# Editing a helical minibinder against a Streptomyces 2OG-Fe(II) oxygenase

The target is a 2OG-Fe(II) oxygenase from an unclassified Streptomyces, possibly one domain of the full protein.

Target sequence: MTTNSLPEQGALQASDTAAWPRPDLGSREVAVTPFRYAMLAECFTPQIGEHVLEWFERDAPWTAKRTDFYEQYEFSCWDSASSAASYLTRHDVLDAVGTAMTGMFRCEFEPDVSVVCHKLVRGHRIGIHNDYLIGEESHRLTIQLNRGLADTDGGFLMLFSSGDPADVHRVLRPQHLSAFAFEISPDSFHAVSEMHGGTRYTVIYSLRARRD

The starting design, a 71-residue minibinder: MRRYSGMSYEELWEEFRRLVREDLEALREMIDELKEELREYGPSELQILITVFEFGLEEAEEAREELRRRR

Modelled complex:
């Protein structure tokens, strides 16, 4: 009988992403109020998180975007040839995301998945919005990466019971390797508070539910 | 004057919800007082409240300015 050996955590090499395990999306808390969402933890191993962060800090092709309600850096992983981008878009990773999202939201998804990365730095924030556009993205999984943000650094994900700034429902720290998944709806109001230090990175999987 | 520094976090949330709708100058005064408390006693979970209350103030101010421009 052959033993089933897994790589040791410290043995993963950045150049050999084919050996990287897919994310663990099973550790989760689910809510239906004020909208349907879930919170996950430890989505990547620490070693994978470190390799993605190194890519984000050195070589990722960040493009500045500014609108009336937010400013950030972003890029699509589909537009990058890096080994980290190849991992984030690897078929079994996308399958793990789709399977977990089906379990959390009890619907099936179209096979096309958008994979985008965001970076927020000092002065960046995202105002209250719901992301709702008919016929577009229906569900989103956002995975946090950072080097340990303190509360003084800001960057809290805020969930709202309405579009009114008074109606704060929940405040979430951007814990490294945690994730937030939600159903996009007219009620899915959320925001990101202003960054005062550090760097807030996010990997975003965007899915479309099959409409029947 | 330390109107707010003796309040519980629950009381501060209730006051924030009222002030962000009703009196943005008073909300700014509350935020300033809480910042003084933070400086005096050091890091605490009050930092989260201050950040959230500042966000709310900014959103409410932007909403007021947008309404003025659309009239």
């Amino acid at each position: 009988m052959t033993t089933n050996s897994l790589p040791e955590q410290g043995a993963l090499q950045a150049s050999d992403t084919a050996a990287w395990p897919r994310p663990d999306l099973g550790s989760r808390e689910v809510a239906v109020t004020p909208f349907r969402y879930a919170m996950l933890a430890e989505c990547f191993t620490p070693q994978i998180g470190e390799h993605v962060l190194e890519w984000f800090e050195r070589d990722a092709p960040w493009t500045a975007k500014r609108t009336d309600f937010y400013e950030q850096y972003e890029f699509s992983c589909w537009d990058s040839a890096s080994s980290a981008a190849s991992y984030l878009t690897r078929h079994d990773v996308l399958d793990a995301v789709g399977t977990a999202m089906t379990g959390m939201f009890r619907c099936e998804f179209e096979p096309d998945v958008s994979v985008v990365c965001h970076k927020l730095v000092r002065g960046h924030r995202i105002g209250i919005h719901n992301d709702y556009l008919i016929g577009e993205e229906s569900h989103r999984l956002t995975i946090q990466l950072n080097r340990g943000l303190a509360d003084t650094d800001g960057g809290f994900l805020m969930l709202f019971s309405s579009g009114d700034p008074a109606d704060v429902h929940r405040v979430l720290r951007p814990q490294h390797l945690s994730a937030f998944a939600f159903e996009i709806s007219p009620d899915s109001f959320h925001a990101v508070s202003e960054m005062h230090g550090g760097t807030r990175y996010t990997v975003i999987y965007s899915l479309r539910a099959r409409r029947d | 004057m330390r109107r707010y520094s003796g309040m519980s976090y629950e009381e501060l949330w209730e006051e924030f919800r009222r002030l962000v709708r009703e009196d943005l100058e008073a909300l700014r005064e509350m935020i300033d007082e809480l910042k003084e408390e933070l400086r005096e006693y050091g890091p605490s979970e009050l930092q989260i409240l201050i950040t959230v209350f500042e966000f709310g103030l900014e959103e409410a101010e932007e909403a007021r300015e947008e309404l003025r421009r659309r009239r």

The site is a patch of strands bearing the target's F156, M158, F160, V171 and A191. Around it lie a helical turn at D151 and T152, loops spanning R125 to I128 and D164 to V168, and the loop residues R173, E194 and H196. The binder lays helix 3 across the strands and helix 1 against the D164 loop.

All structures and outcomes here are computed: they are plausible predictions that no experiment has checked. Each variant is built from the running best, initially the starting design, and compared with it.

## 1. Variant E54R+F55D

With E54R+F55D, predicted affinity falls steeply, and the binder has no reliable placement. Both positions are on helix 3. E54 only grazes the target's H196, whereas F55 rests against R125, G127, I128, M158, F160 and A191. Aspartate is poorly suited to that largely nonpolar hollow, but the simultaneous charge reversal at 54 could also be responsible.

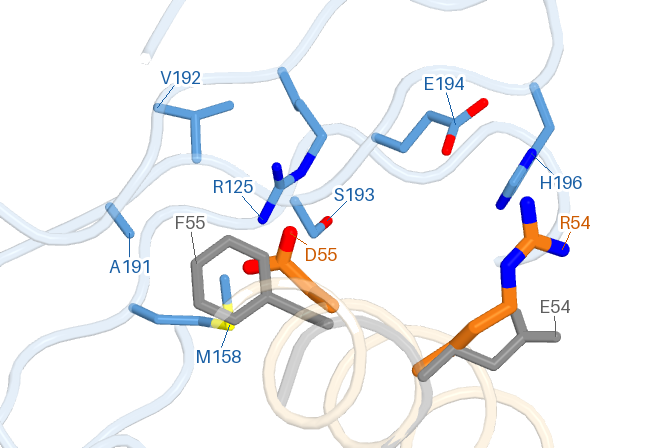
E54R+F55D laid onto the earlier pose near target M158, A191 and H196, with old side chains gray, new ones orange and target residues blue. Only one of the repeated predictions is pictured each time, with dashes for its possible hydrogen bonds; only those that persist from model to model count as bonds in the text.

## 2. Variant F16T+E45Q

F16T+E45Q is expected to be a much weaker binder, with no dependable pose. F16, on helix 1, brushes the target's P165, A166 and V168, and E45, on helix 3, brushes R173. Such light contacts explain little, though the lost ring may support the binder's fold and the lost charge may attract R173.

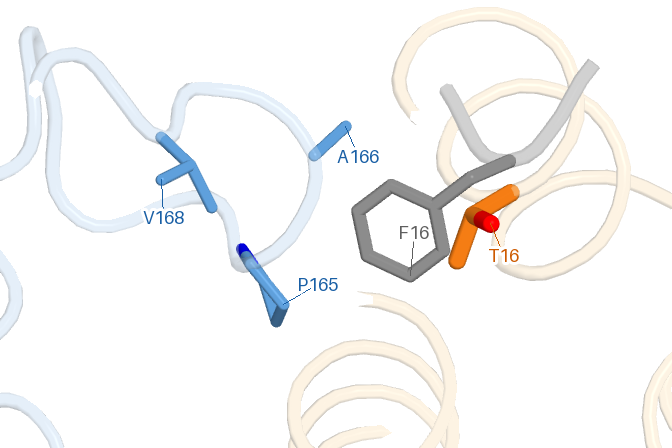
F16T laid onto the earlier pose beside target P165, A166 and V168.

## 3. Variant E59K

E59K lowers predicted affinity. On helix 3, E59 forms a salt bridge with the target's R125, hydrogen-bonds to the I128 backbone and packs against I128 and P165. Lysine keeps only the P165 contact. The binder's F55 also loses R125, while I48 picks up V171. A carboxylate seems to suit this spot because it can both pair with arginine and accept a hydrogen bond.

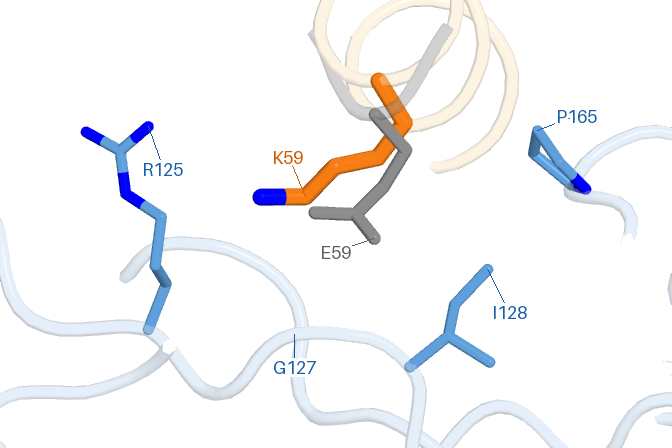
E59K with target R125, G127, I128 and P165.

## 4. Variant F55I+E59N

Predicted affinity drops sharply for F55I+E59N, and the complex becomes uncertain. Isoleucine is hydrophobic but lacks the broad ring that spans the target's I128, M158 and F160. Asparagine is shorter than glutamate and has no charge to offer R125. Either loss could matter.

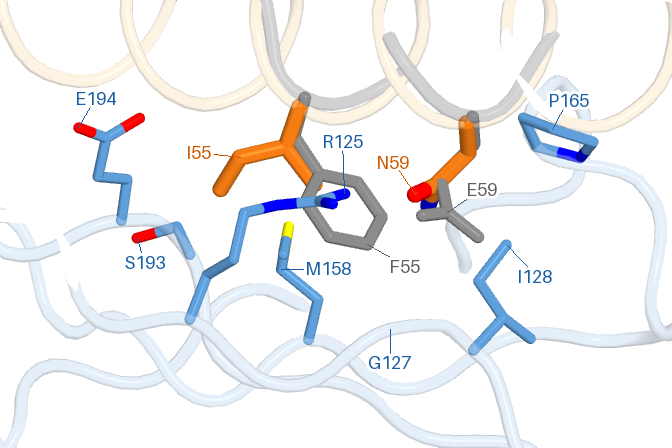
F55I+E59N laid onto the earlier pose near target R125, I128, M158 and P165.

## 5. Variant R21Y

R21Y is expected to be a weaker binder. From helix 1, R21 makes salt bridges to the target's D164 and D167 and touches A166. Tyrosine hydrogen-bonds to and packs against D164 alone, and the binder's E59 loses its bond to the I128 backbone. A neutral ring apparently cannot replace a positive charge beside this acidic loop.

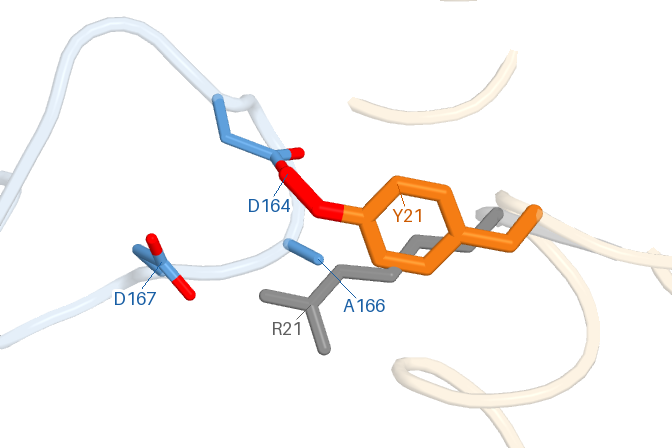
R21Y with target D164, A166 and D167.

## 6. Variant F16L

With F16L, predicted affinity falls. Phenylalanine's light touch on the target's P165, A166 and V168 gives way to no lasting contact. The binder's R17 gains a hydrogen bond to the V168 backbone and V20 reaches P165, without making up the difference. The ring may help seat helix 1 against the loop.

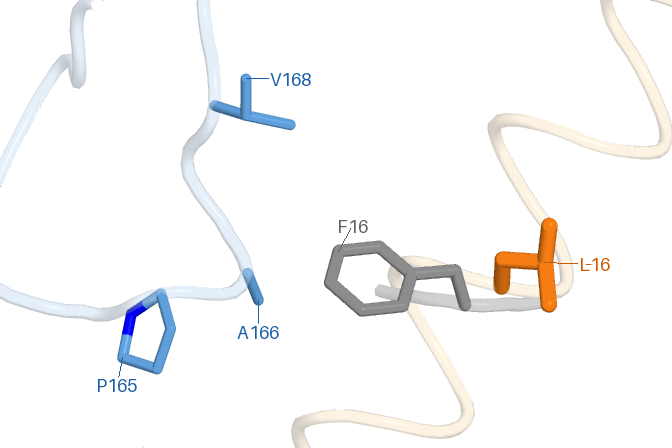
F16L with target P165, A166 and V168.

## 7. Variant F16L+E45Q

F16L+E45Q brings a large fall in predicted affinity. Neither new residue keeps hold of the target. The binder's R17 gains a bond to the A166 backbone, and I48 trades D151 for V171. Since this fares worse than F16L alone, E45Q seems to add a cost, perhaps by removing the negative charge near the target's R173.

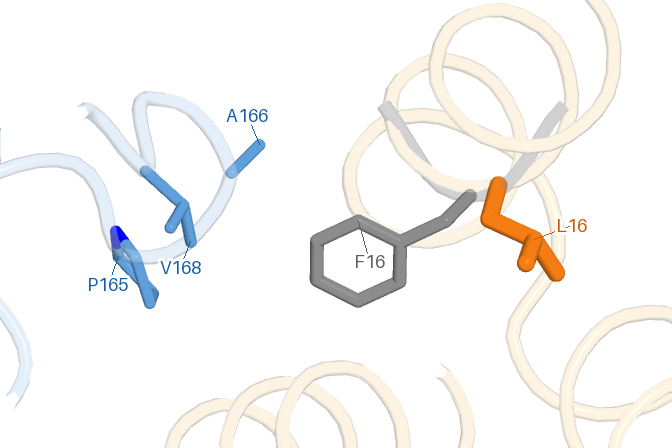
F16L, from the paired variant, beside target P165, A166 and V168.

## 8. Variant F16Y+R17N

The pair F16Y+R17N is expected to be a far weaker binder, and its position on the target is unresolved. Tyrosine adds a hydroxyl to the ring near the target's P165. Asparagine replaces the long, positive R17, which lies against A166. This variant alone cannot separate the two effects.

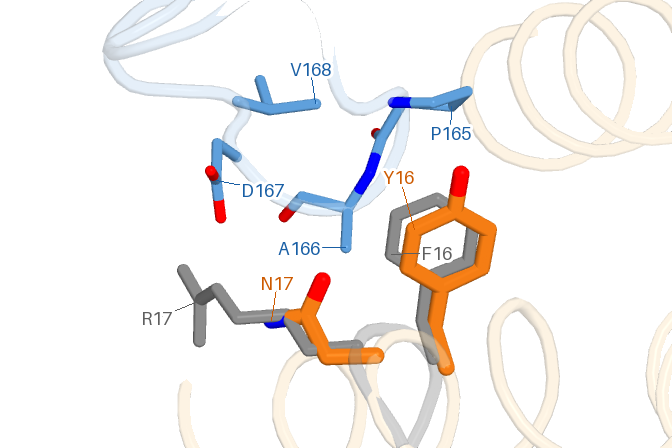
F16Y+R17N laid onto the earlier pose beside target P165, A166, D167 and V168.

## 9. Variant R17A+E59Y

For R17A+E59Y, predicted affinity falls a long way, leaving no trustworthy pose. Alanine removes most of the side chain that covers the target's A166. Tyrosine puts a bulky neutral ring where E59 engages R125 and the I128 backbone. Both helices are altered, and either edit could be the cause.

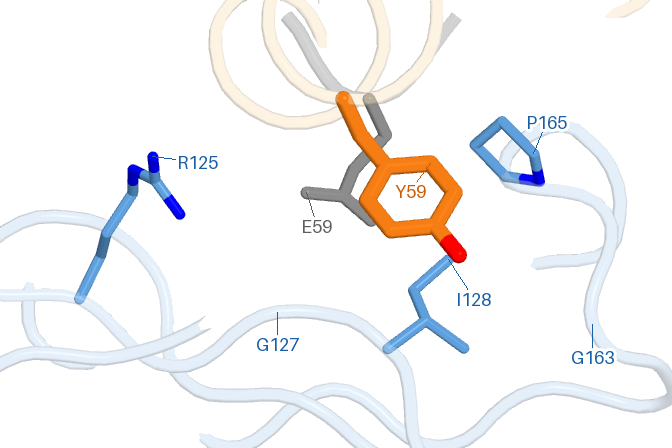
E59Y with target R125, G127, I128, G163 and P165.

## 10. Variant F16Y

F16Y is expected to be a stronger binder and becomes the running best. Where phenylalanine merely grazes the loop, tyrosine packs against the target's P165 and A166 and hydrogen-bonds to the P165 backbone. Its hydroxyl probably anchors the ring by donating to the carbonyl. This also implicates R17N in the outcome of variant 8, at least alongside Y16.

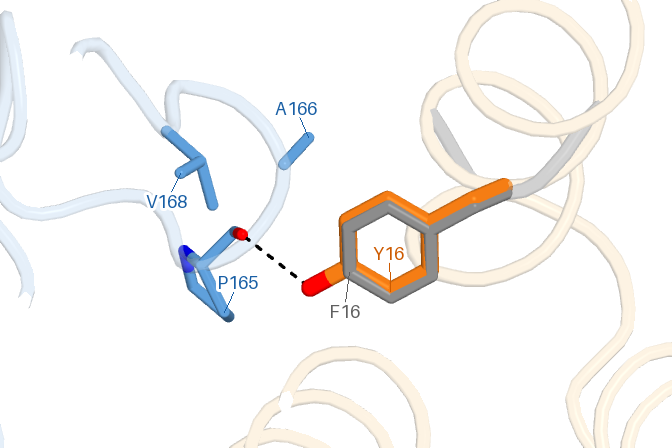
F16Y with target P165, A166 and V168.

## 11. Variant T51S+E58R

Predicted affinity rises with T51S+E58R, and both helix 3 edits join Y16 in the running best. Serine keeps threonine's contact with the target's F156. E58 pairs with R125 but sits near the similarly charged E194. R58 reverses this, pairing with E194 and packing against R125 despite their shared charge. The exchange may pay because the binder's E59 and E62 already bridge to R125, although neither edit is tried alone.

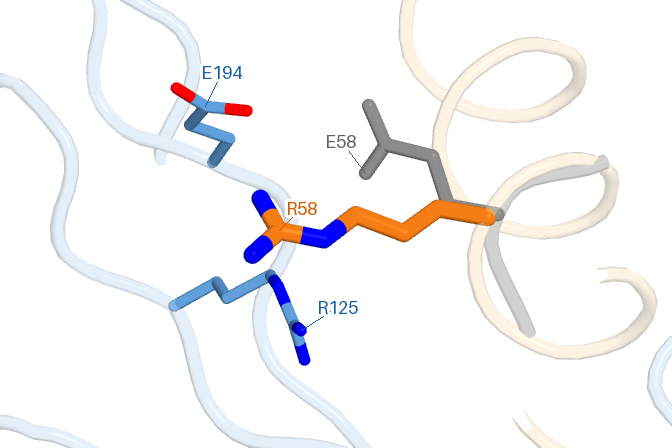
E58R with target R125 and E194.

## 12. Variant L38A

L38A leaves predicted affinity about the same, so the running best keeps its leucine. The position is on helix 2, and neither side chain makes sustained contact with the target, which fits the lack of effect.

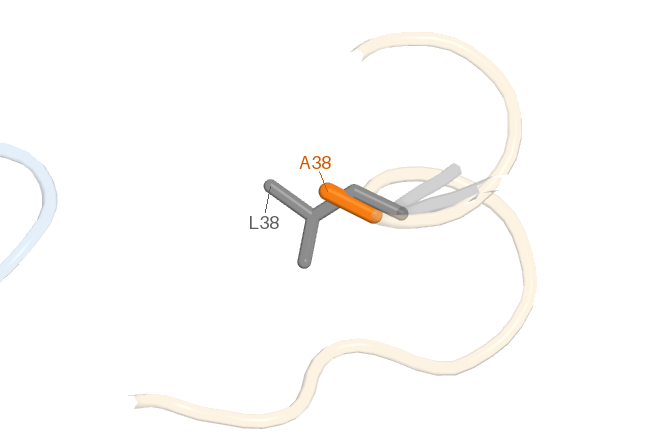
L38A, with no target residue close enough to draw.

## 13. Variant Y16I

Y16I is expected to be a much weaker binder, with no settled pose. The edit removes both the ring that packs on the target's P165 and A166 and the hydroxyl that bonds to the backbone. Together with F16L, it suggests that this position needs aromatic shape and reach as well as hydrophobicity.

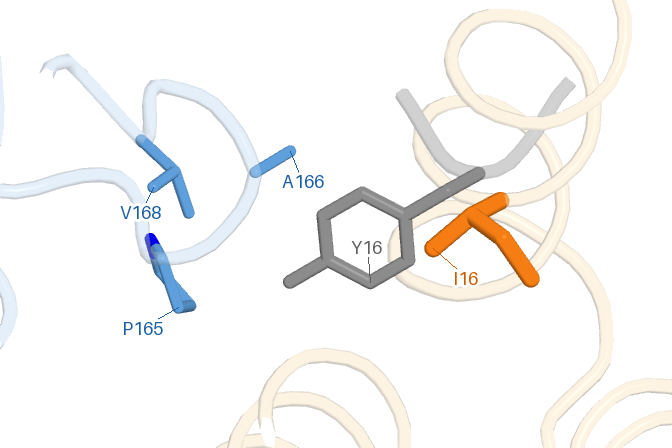
Y16I with target P165, A166 and V168.

## 14. Variant Q47K

Under Q47K, predicted affinity falls. Both side chains pack from helix 3 against the target's D151 and T152, and lysine forms no salt bridge with the aspartate. The binder's S44 gains a hydrogen bond to D151, but E45 loses the salt bridge it makes with R173 in the running best. That indirect loss may explain the result, as the local contacts do not.

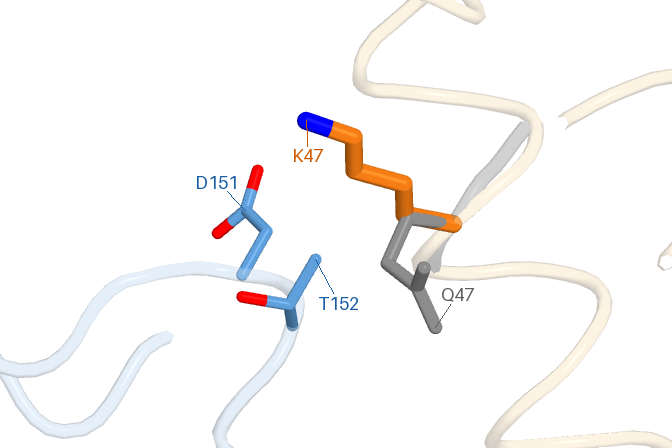
Q47K with target D151 and T152.

## 15. Variant E54R

E54R cuts predicted affinity heavily, and no reliable pose remains. Glutamate barely reaches the target's H196, so lost contacts do not account for this. Arginine may crowd the edge of the interface or upset the local charge balance. Because this edit is so costly alone, the outcome of variant 1 cannot be pinned on F55D.

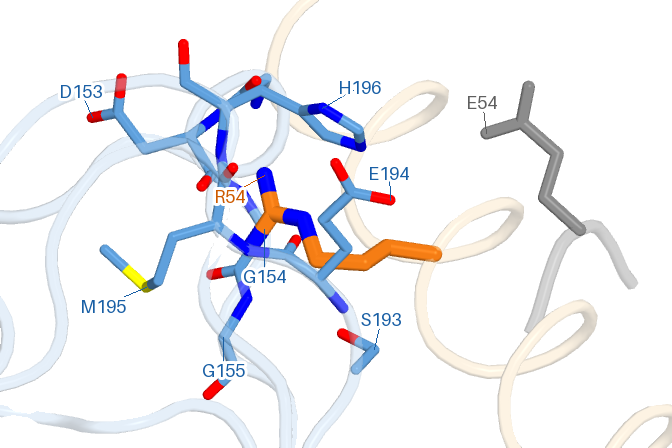
E54R laid onto the earlier pose near target T152, D153, E194 and H196.

## What this target wants from a binder

The best design overall is variant 11, carrying F16Y+T51S+E58R. It is expected to be a much stronger binder than the start, and its interface is modelled with confidence.

Final sequence: MRRYSGMSYEELWEEYRRLVREDLEALREMIDELKEELREYGPSELQILISVFEFGLREAEEAREELRRRR

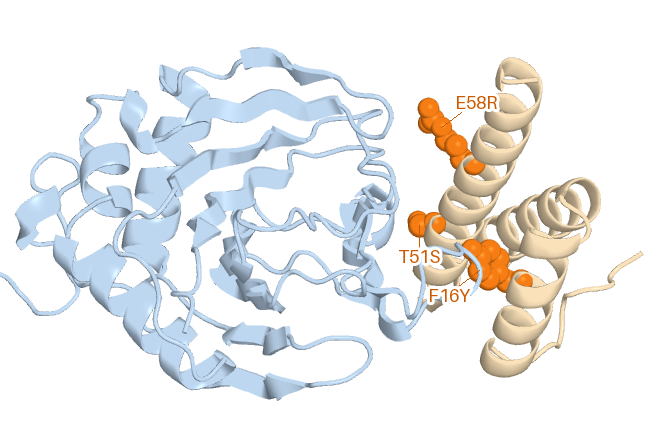
The final complex, with the target pale blue, the binder pale orange and the side chains that differ from the start as orange spheres.

On helix 1, the predictions favor tyrosine at 16, bonded to the target's P165 backbone, and arginine at 21, facing D164 and D167. The binder's W13, R17 and V20 complete the packing along this loop.

On helix 3, they favor nonpolar cover for the strands from I48, V52 and F55, though 48 and 52 are never edited and 55 changes only in pairs. Polar and charged residues border that core: E45 meets the target's R173, Q47 lies on D151 and T152, and E59 and E62 pair with R125. R58, facing E194, is favored together with S51, which rests on F156.

The predictions argue against aliphatic side chains at 16, tyrosine at 21, lysine at 47 or 59, and arginine at 54. Less directly, they discourage shortening R17 or neutralizing E45. Even positions that hardly touch the target at the start, such as 16 and 54, can strongly shift predicted affinity.